Interviewer: The target is an AlpA family phage regulatory protein from Acinetobacter: MSGPYLKTTEVGQRYGGVSGRTLHRWQQTRDFPKPAISYRGGASLWKIEDLEDWEQKQFTQLGTA

The starting binder is an antibody Fv, numbered sequentially along each chain: VH: QVQLVQSGAEMKKPGASVKVSCKASGYTFTKHVIHWVRQAPGQGLEWMGWINPSNGLTNYAQKFQDWVTMTRDTSINTAYMELRLRSDDTAVYYCARDSPEVIPDALGDWGQGTLVTVSS VL: DIQMTQSPSFLSASVGDRVTITCRASQGVSSELAWYQQKPGKAPKLLIYAASSLYRGVPSRFGGSGSGTEFTLTISSLQPEDFATYYCQQLDEEPFTFGPGTKVEIK

Modelled complex:
């Protein structure tokens, strides 16, 4: 069981295998959440709760078709 | 229905500018970026850049960086692409939207295209 | 910039044939690859996203596979309405480059 955080590669896998470049771009293009924790020279970590909140907003928009 | 409706064909001389409009309907305009893609006659597709309508942020392909300006007017749900024209800029110019149901990104909704003809 | 190539540039096939089109990227693009169909005088139409996912409304005879640098589009049983030019596009790293296209003619 992973903790409440996902690293970049795990987040990418959650969304169809996207790269970290795409996750960064989505912060500018899709209002994607910033990492909750970033270390100098280390991994970025996202809170699962923040990802779930973002998914709710994104996929609610899909339902309006 | 998502629709992207573009302005009509233009005929211009080298050195002039053209401003192509792309009016969006059927979705929340500020929630999705608009890409611009062009296609010279008989040629393939060339990505030019995108604009985020919510804040006006843009990213251009380097080839177009000094030549193109992308803007939007959120009060009328319209994106614009303005290009300073050279003789080799004859092409059909398309606007396209990232579709929210498409993850990762891809261009699911396209305008009908705007032919810009540059002749001396 | 990521260079995209496609092979073949042109093909002619009969109705019912299985058609395979290959797209190659000059560096890895993960699975961030789309396929488009374009008919003369029309805007491109999205077929496949995320290398292998079928876009809504696209017939199931279309399929995509691959990751990294090599991707394929397959039409399992070519139909007369599939006469078109097909383009791949990578969406991993800006500029989001397209392949040069593959023109498919029906015999």
């Amino acid at each position: 069981m992973s903790g409440p955080y996902l690293k970049t590669t795990e987040v990418g896998q959650r969304y169809g295998g996207v790269s970290g470049r795409t996750l960064h771009r989505w912060q500018q293009t899709r209002d994607f959440p910033k990492p909750a924790i970033s270390y100098r020279g280390g991994a970025s970590l996202w809170k699962i709760e923040d990802l779930e909140d973002w998914e709710q907003k994104q996929f609610t928009q899909l339902g309006t078709a | 229905q998502v629709q992207l409706v573009q302005s009509g064909a233009e005929m211009k001389k080298p050195g002039a500018s053209v401003k192509v409009s792309c009016k969006a309907s059927g979705y929340t305009f500020t929630k999705h970026v608009i890409h611009w893609v062009r296609q010279a006659p008989g040629q393939g597709l060339e990505w030019m850049g995108w604009i985020n309508p919510s804040n006006g942020l843009t990213n251009y392909a380097q080839k177009f960086q000094d030549w193109v300006t992308m803007t939007r007017d959120t009060s009328i749900n319209t994106a614009y692409m303005e290009l300073r024209l050279r003789s080799d800029d004859t092409a059909v110019y398309y606007c396209a939207r990232d579709s929210p149901e498409v993850i990762p990104d891809a261009l699911g909704d396209w305008g009908q295209g705007t032919l810009v003809t540059v002749s001396s | 910039d990521i260079q995209m190539t496609q092979s073949p540039s042109f093909l002619s096939a009969s109705v019912g044939d299985r058609v395979t089109i290959t797209c190659r990227a000059s560096q890895g693009v993960s699975s961030e690859l789309a396929w488009y169909q374009q008919k003369p005088g029309k805007a491109p139409k999205l077929l496949i996203y995320a290398a292998s996912s079928l876009y809504r409304g696209v017939p199931s005879r279309f399929g995509g596979s691959g990751s990294g640098t090599e991707f394929t589009l397959t039409i399992s049983s070519l139909q007369p309405e599939d006469f078109a030019t097909y383009y791949c596009q990578q969406l991993d790293e800006e500029p989001f480059t397209f392949g040069p296209g593959t023109k498919v003619e029906i015999k």

Where do they meet?

Designer: On a largely helical surface. Target Arg21, Arg25 and Arg30 pair with acidic binder residues, while target Tyr15, Trp26 and Phe59 form an aromatic patch against CDR-H3. Every structure and binding effect discussed here is computed, not measured.

Interviewer: Do VH Asp105Gly, VL Asp92Thr and VL Glu94Asp make it a better binder?

Designer: No, a worse one in the prediction. VH Asp105 gives up salt bridges to target Arg25 and Arg30, and VL Asp92 its bridge to target Arg21. Losing that charge pairing probably matters more than the change at VL Glu94, which only grazes the target.

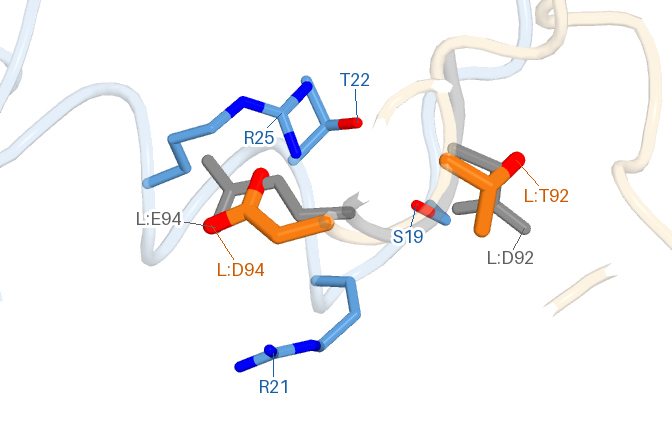
VL Asp92Thr and Glu94Asp, old side chains in gray and new in orange, with target Ser19, Arg21, Thr22 and Arg25 in blue. Only one of the repeated predictions is pictured each time, with dashes for its possible hydrogen bonds; the description keeps to bonds found in a majority of the models.

Interviewer: Is the candidate with VH Val33Tyr, VH Ser99Ala and VL Leu91Gln predicted to strengthen or weaken binding?

Designer: Predicted to weaken it greatly. In the reference, meaning the best design so far, VH Val33 rests against target Thr29, where tyrosine may be too bulky. The candidate cannot be placed reliably, so that is a guess.

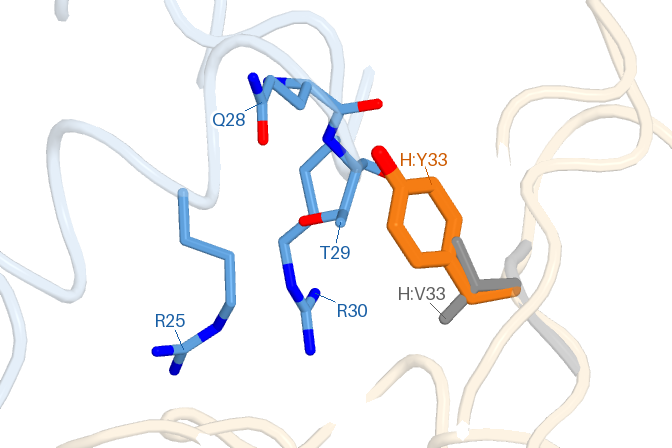
VH Val33Tyr, overlaid on the reference pose, with target Arg25, Gln28, Thr29 and Arg30.

Interviewer: In your view, do VL Ser31Thr and Glu93Arg make the binder stick better?

Designer: No, predicted binding stays roughly where it is, and the reference stands. VL Thr31 gains a hydrogen bond to the backbone of target Gly16, while VL Arg93 replaces a salt bridge to target Arg21 with a like charge. The effects may cancel.

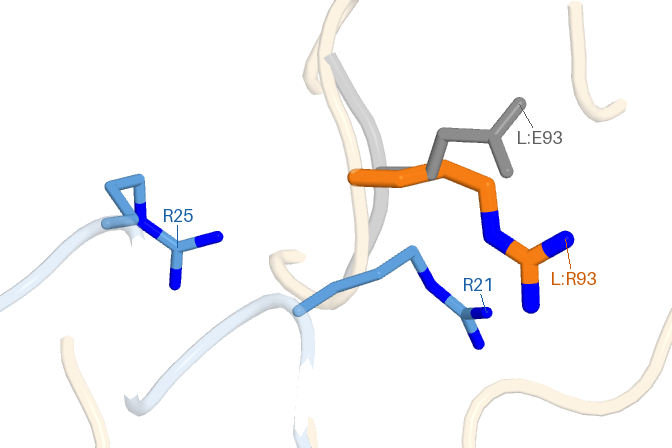
VL Glu93Arg with target Arg21 and Arg25.

Interviewer: Any binding penalty from VH Trp50Phe with VL Glu94His?

Designer: Yes, a predicted penalty. VH Trp50 lies against target Thr29, and VL Glu94 brushes target Arg25. A smaller ring might cover the threonine less well, but the candidate's geometry is too uncertain to tell.

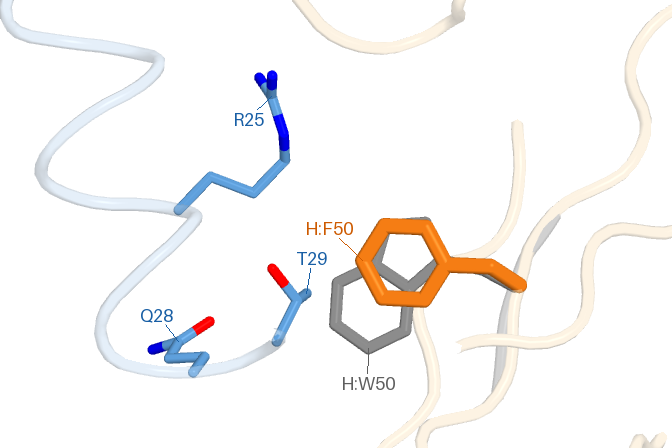
VH Trp50Phe with target Arg25, Gln28 and Thr29.

Interviewer: What do VH Ile103Asp, VH Asp105Ala and VL Glu32Thr do to affinity?

Designer: They lower predicted affinity sharply. No dependable pose emerges, but the old contacts suggest reasons. A charge replaces VH Ile103 at the aromatic patch, VH position 105 loses its arginine-binding acid, and threonine may be too short for the hydrogen bonds VL Glu32 makes with target Ser19 and Thr22.

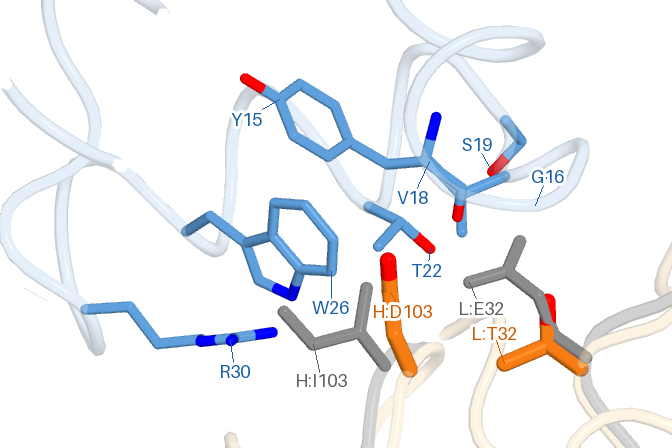
VH Ile103Asp and VL Glu32Thr with target Tyr15, Val18, Ser19, Thr22 and Trp26.

Interviewer: Do VH Ile103Thr and VL Asp92Arg make a better binder?

Designer: No, it is modelled as a worse one. Threonine offers the aromatic patch less hydrophobic surface, and arginine would put a positive charge where VL Asp92 pairs with target Arg21. Both explanations are inferences, since the candidate's placement is unresolved.

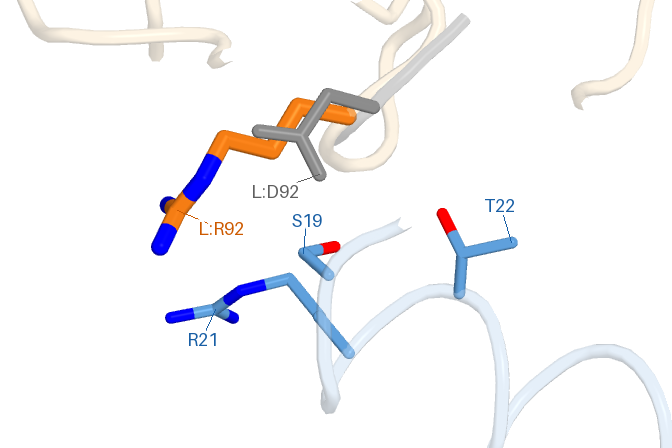
VL Asp92Arg with target Ser19, Arg21 and Thr22.

Interviewer: Should VH Glu101Thr with VH Pro104Tyr strengthen or weaken binding?

Designer: Neither; predicted binding stays about the same, so the starting design remains the reference. VH Tyr104 keeps proline's contact with target Val18 and adds a hydrogen bond to the backbone of target Tyr15, while VH position 101 loses a faint touch on target Leu62. The added contacts bring no evident net benefit.

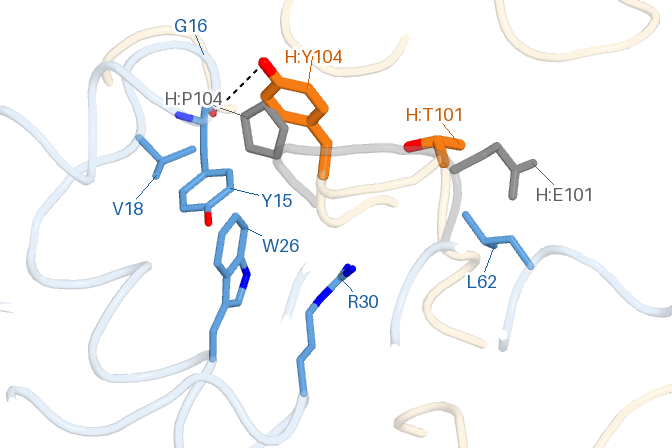
VH Pro104Tyr and Glu101Thr with target Tyr15, Gly16, Val18, Arg30 and Leu62.

Interviewer: Would you expect VL Ser30Leu and Glu93Asp to make it stick better?

Designer: Yes, they improve predicted binding, and this candidate becomes the reference. VL Ser30 hardly reaches the target, whereas leucine lies across target Gly17, Val18 and Ser19. VL Asp93 preserves the salt bridge to target Arg21, so the new packing is the likelier cause, though neither mutation appears alone.

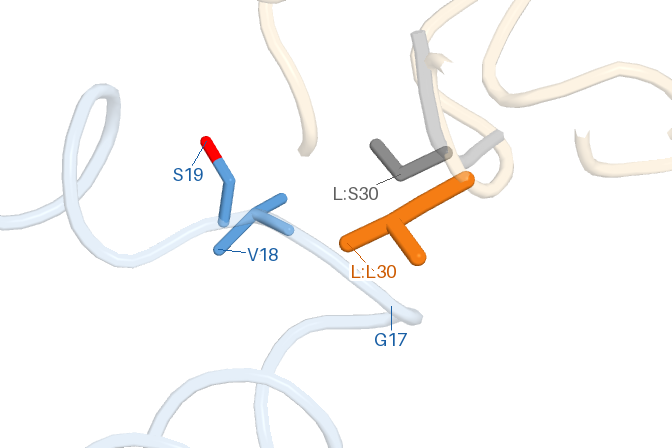
VL Ser30Leu with target Gly17, Val18 and Ser19.

Interviewer: Is there a penalty for VH Trp50Tyr with VH Asp105Phe?

Designer: Yes, computed binding suffers. VH Tyr50 still meets target Thr29, but phenylalanine cannot reproduce the salt bridges of VH Asp105 or its hydrogen bond to target Trp26. That spot seems to need charge, despite the nearby tryptophan.

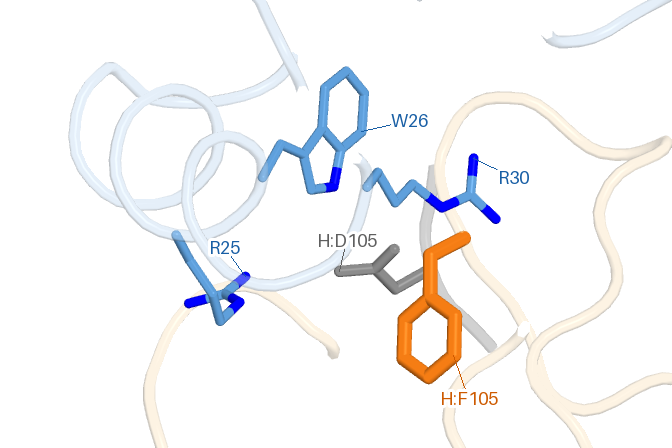
VH Asp105Phe with target Arg25, Trp26 and Arg30.

Interviewer: How does affinity respond to VH Ser54Lys and VL Leu91Val?

Designer: It is predicted to rise, and both mutations join the reference. VH Ser54 has no lasting contact, but the longer, positive lysine forms a salt bridge with target Asp31, a plausible source of the gain. VL position 91 hydrogen-bonds to target Arg25 through its backbone, with either leucine or valine.

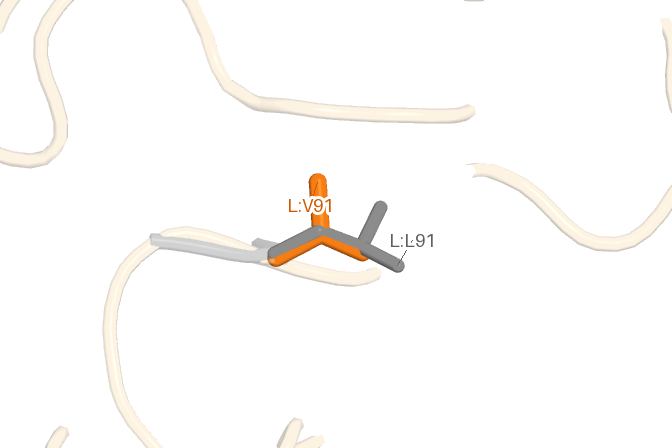
VL Leu91Val, with no target residue near enough to be drawn.

Interviewer: Is the binder better with VL Leu30Asn, Asp93Glu and Phe96Tyr?

Designer: No, it is predicted to be worse. VL Glu93 makes a salt bridge to target Arg21 that the current reference lacks, and VL Tyr96 adds a hydrogen bond to target Arg25. However, VL Asn30 only skims the loop that leucine covers, and that loss may outweigh the polar gains.

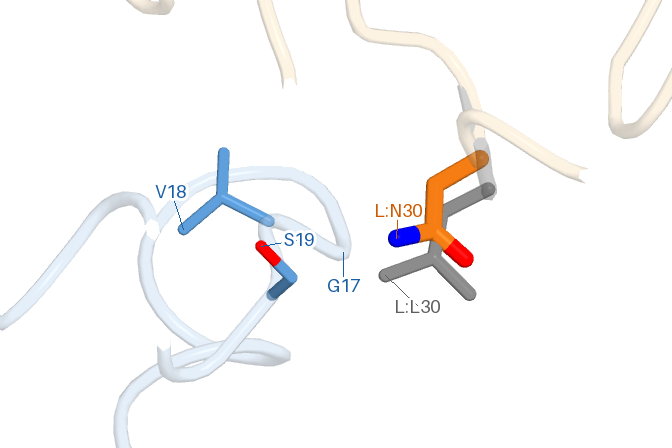
VL Leu30Asn with target Gly17, Val18 and Ser19.

Interviewer: Do VL Leu30Gly and Asp92Ser strengthen or weaken binding?

Designer: They are expected to weaken it. Glycine has no side chain to lay on the target loop, and serine loses VL Asp92's salt bridge to target Arg21 and hydrogen bonds to target Ser19 and Arg25. Either mutation could be responsible.

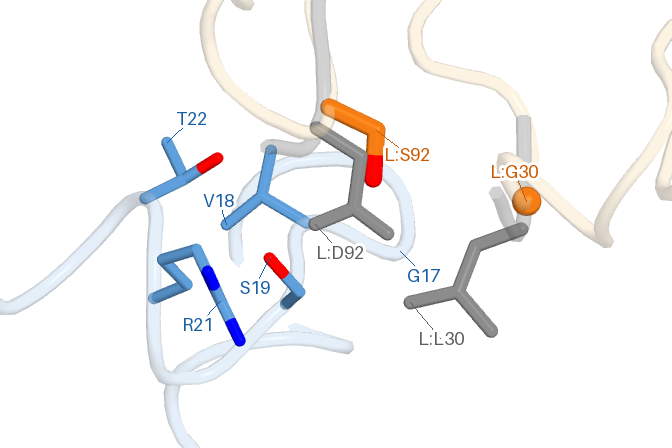
VL Asp92Ser and Leu30Gly with target Gly17, Val18, Ser19 and Arg21.

Interviewer: What is your view of VH Val33Leu, Ile103Phe and Asp105Leu: does the binder hold on better?

Designer: No, predicted binding is far worse. VH Leu33 still touches target Thr29, and VH Phe103 sits against target Trp26, Arg30 and Trp54. But VH Leu105 makes no stable contact, and VH Val102 loses its backbone hydrogen bond to target Arg30. The missing aspartate is again a likely contributor.

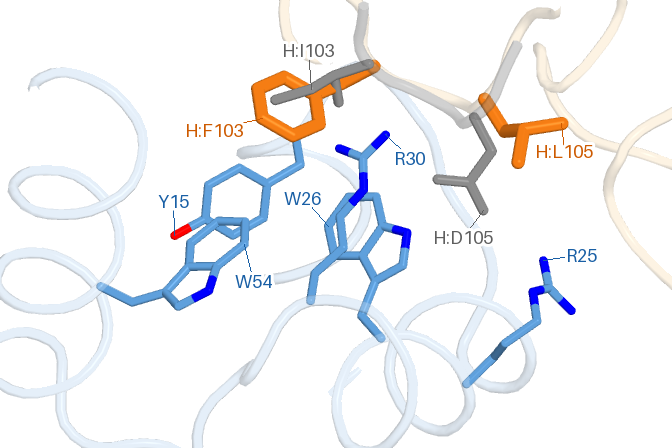
VH Ile103Phe and Asp105Leu with target Tyr15, Arg25, Trp26, Arg30 and Trp54.

Interviewer: Any cost to binding from VH His32Gln, Glu101Thr and Val102Thr?

Designer: None; they bring a predicted bonus and enter the reference. VH Thr101 nestles against target Gln58, Phe59 and Leu62, where glutamate meets only the leucine. VH Thr102 settles on target Tyr15, Trp54 and Phe59, while VH Ile103 leaves the aromatic patch. Backbone hydrogen bonding to target Arg30 passes from VH position 102 to positions 101 and 103, and VH Gln32 makes no persistent contact.

The gain may come from this reseating of CDR-H3. VH Glu101Thr brings no improvement alongside VH Pro104Tyr, so context seems to matter.

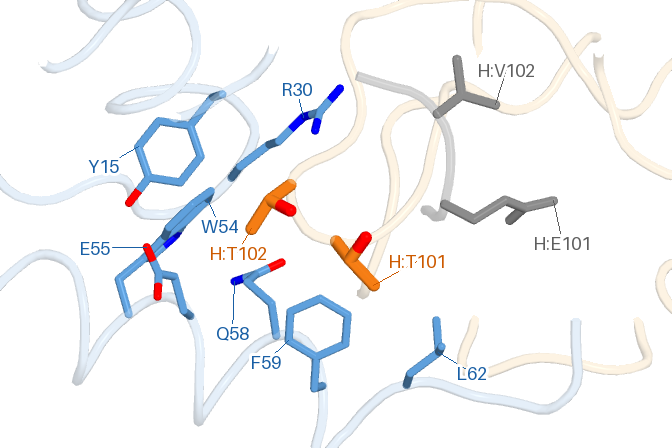
VH Val102Thr and Glu101Thr, the old binder overlaid on the new pose, with target Tyr15, Arg30, Trp54, Gln58, Phe59 and Leu62.

Interviewer: What do VH Asp98Arg and Thr101Glu do to affinity?

Designer: They lower it steeply in the prediction. VH Asp98 forms a salt bridge with target Arg30 in the reference, and arginine puts a like charge there instead. VH Glu101 also loses the threonine's contacts. Repulsion and lost packing probably both count.

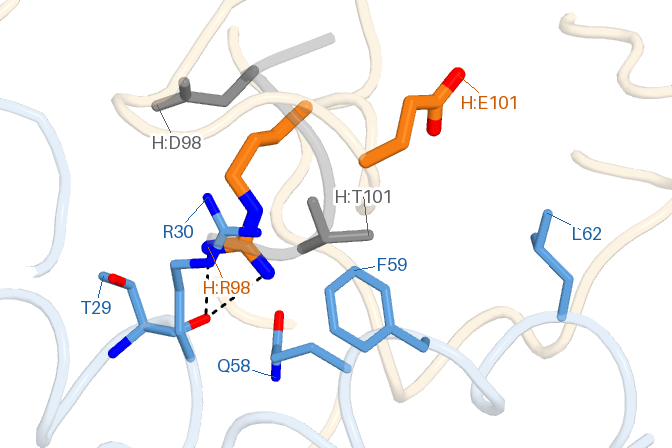
VH Thr101Glu and Asp98Arg with target Thr29, Arg30, Gln58, Phe59 and Leu62.

Interviewer: Which design comes out best overall?

Designer: The one carrying VH His32Gln, Ser54Lys, Glu101Thr and Val102Thr, with VL Ser30Leu, Leu91Val and Glu93Asp: VH: QVQLVQSGAEMKKPGASVKVSCKASGYTFTKQVIHWVRQAPGQGLEWMGWINPKNGLTNYAQKFQDWVTMTRDTSINTAYMELRLRSDDTAVYYCARDSPTTIPDALGDWGQGTLVTVSS VL: DIQMTQSPSFLSASVGDRVTITCRASQGVLSELAWYQQKPGKAPKLLIYAASSLYRGVPSRFGGSGSGTEFTLTISSLQPEDFATYYCQQVDDEPFTFGPGTKVEIK

It is predicted to bind far better than the starting design, and its interface is modelled with confidence.

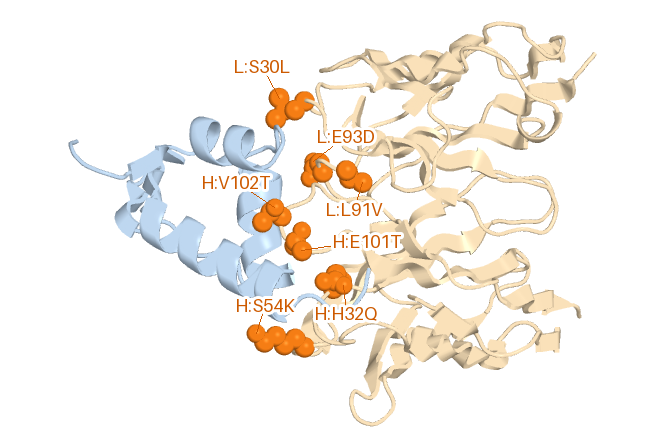
The final complex, target in pale blue and binder in pale orange, with side chains that differ from the start as orange spheres.

Interviewer: So what does this target want from a binder?

Designer: The predictions favor acids facing its arginines: VH Asp105 at target Arg25 and Arg30, VH Asp98 at target Arg30, and VL Asp92 at target Arg21. VL position 93 appears more tolerant. Around that core, they favor hydrophobic leucine at VL 30 against the loop around target Ser19, lysine at VH 54 opposite target Asp31, and compact threonines at VH 101 and 102 against the aromatic patch and its neighbors. The best design also retains VL Glu32 for hydrogen bonding, and VH Val33 and Trp50 against target Thr29.

They argue against neutralizing VH Asp105 or VL Asp92, placing arginine at VH 98 or VL 92, and trading VL Leu30 for something tiny or polar. Because every candidate combines mutations, each single-position preference remains an inference.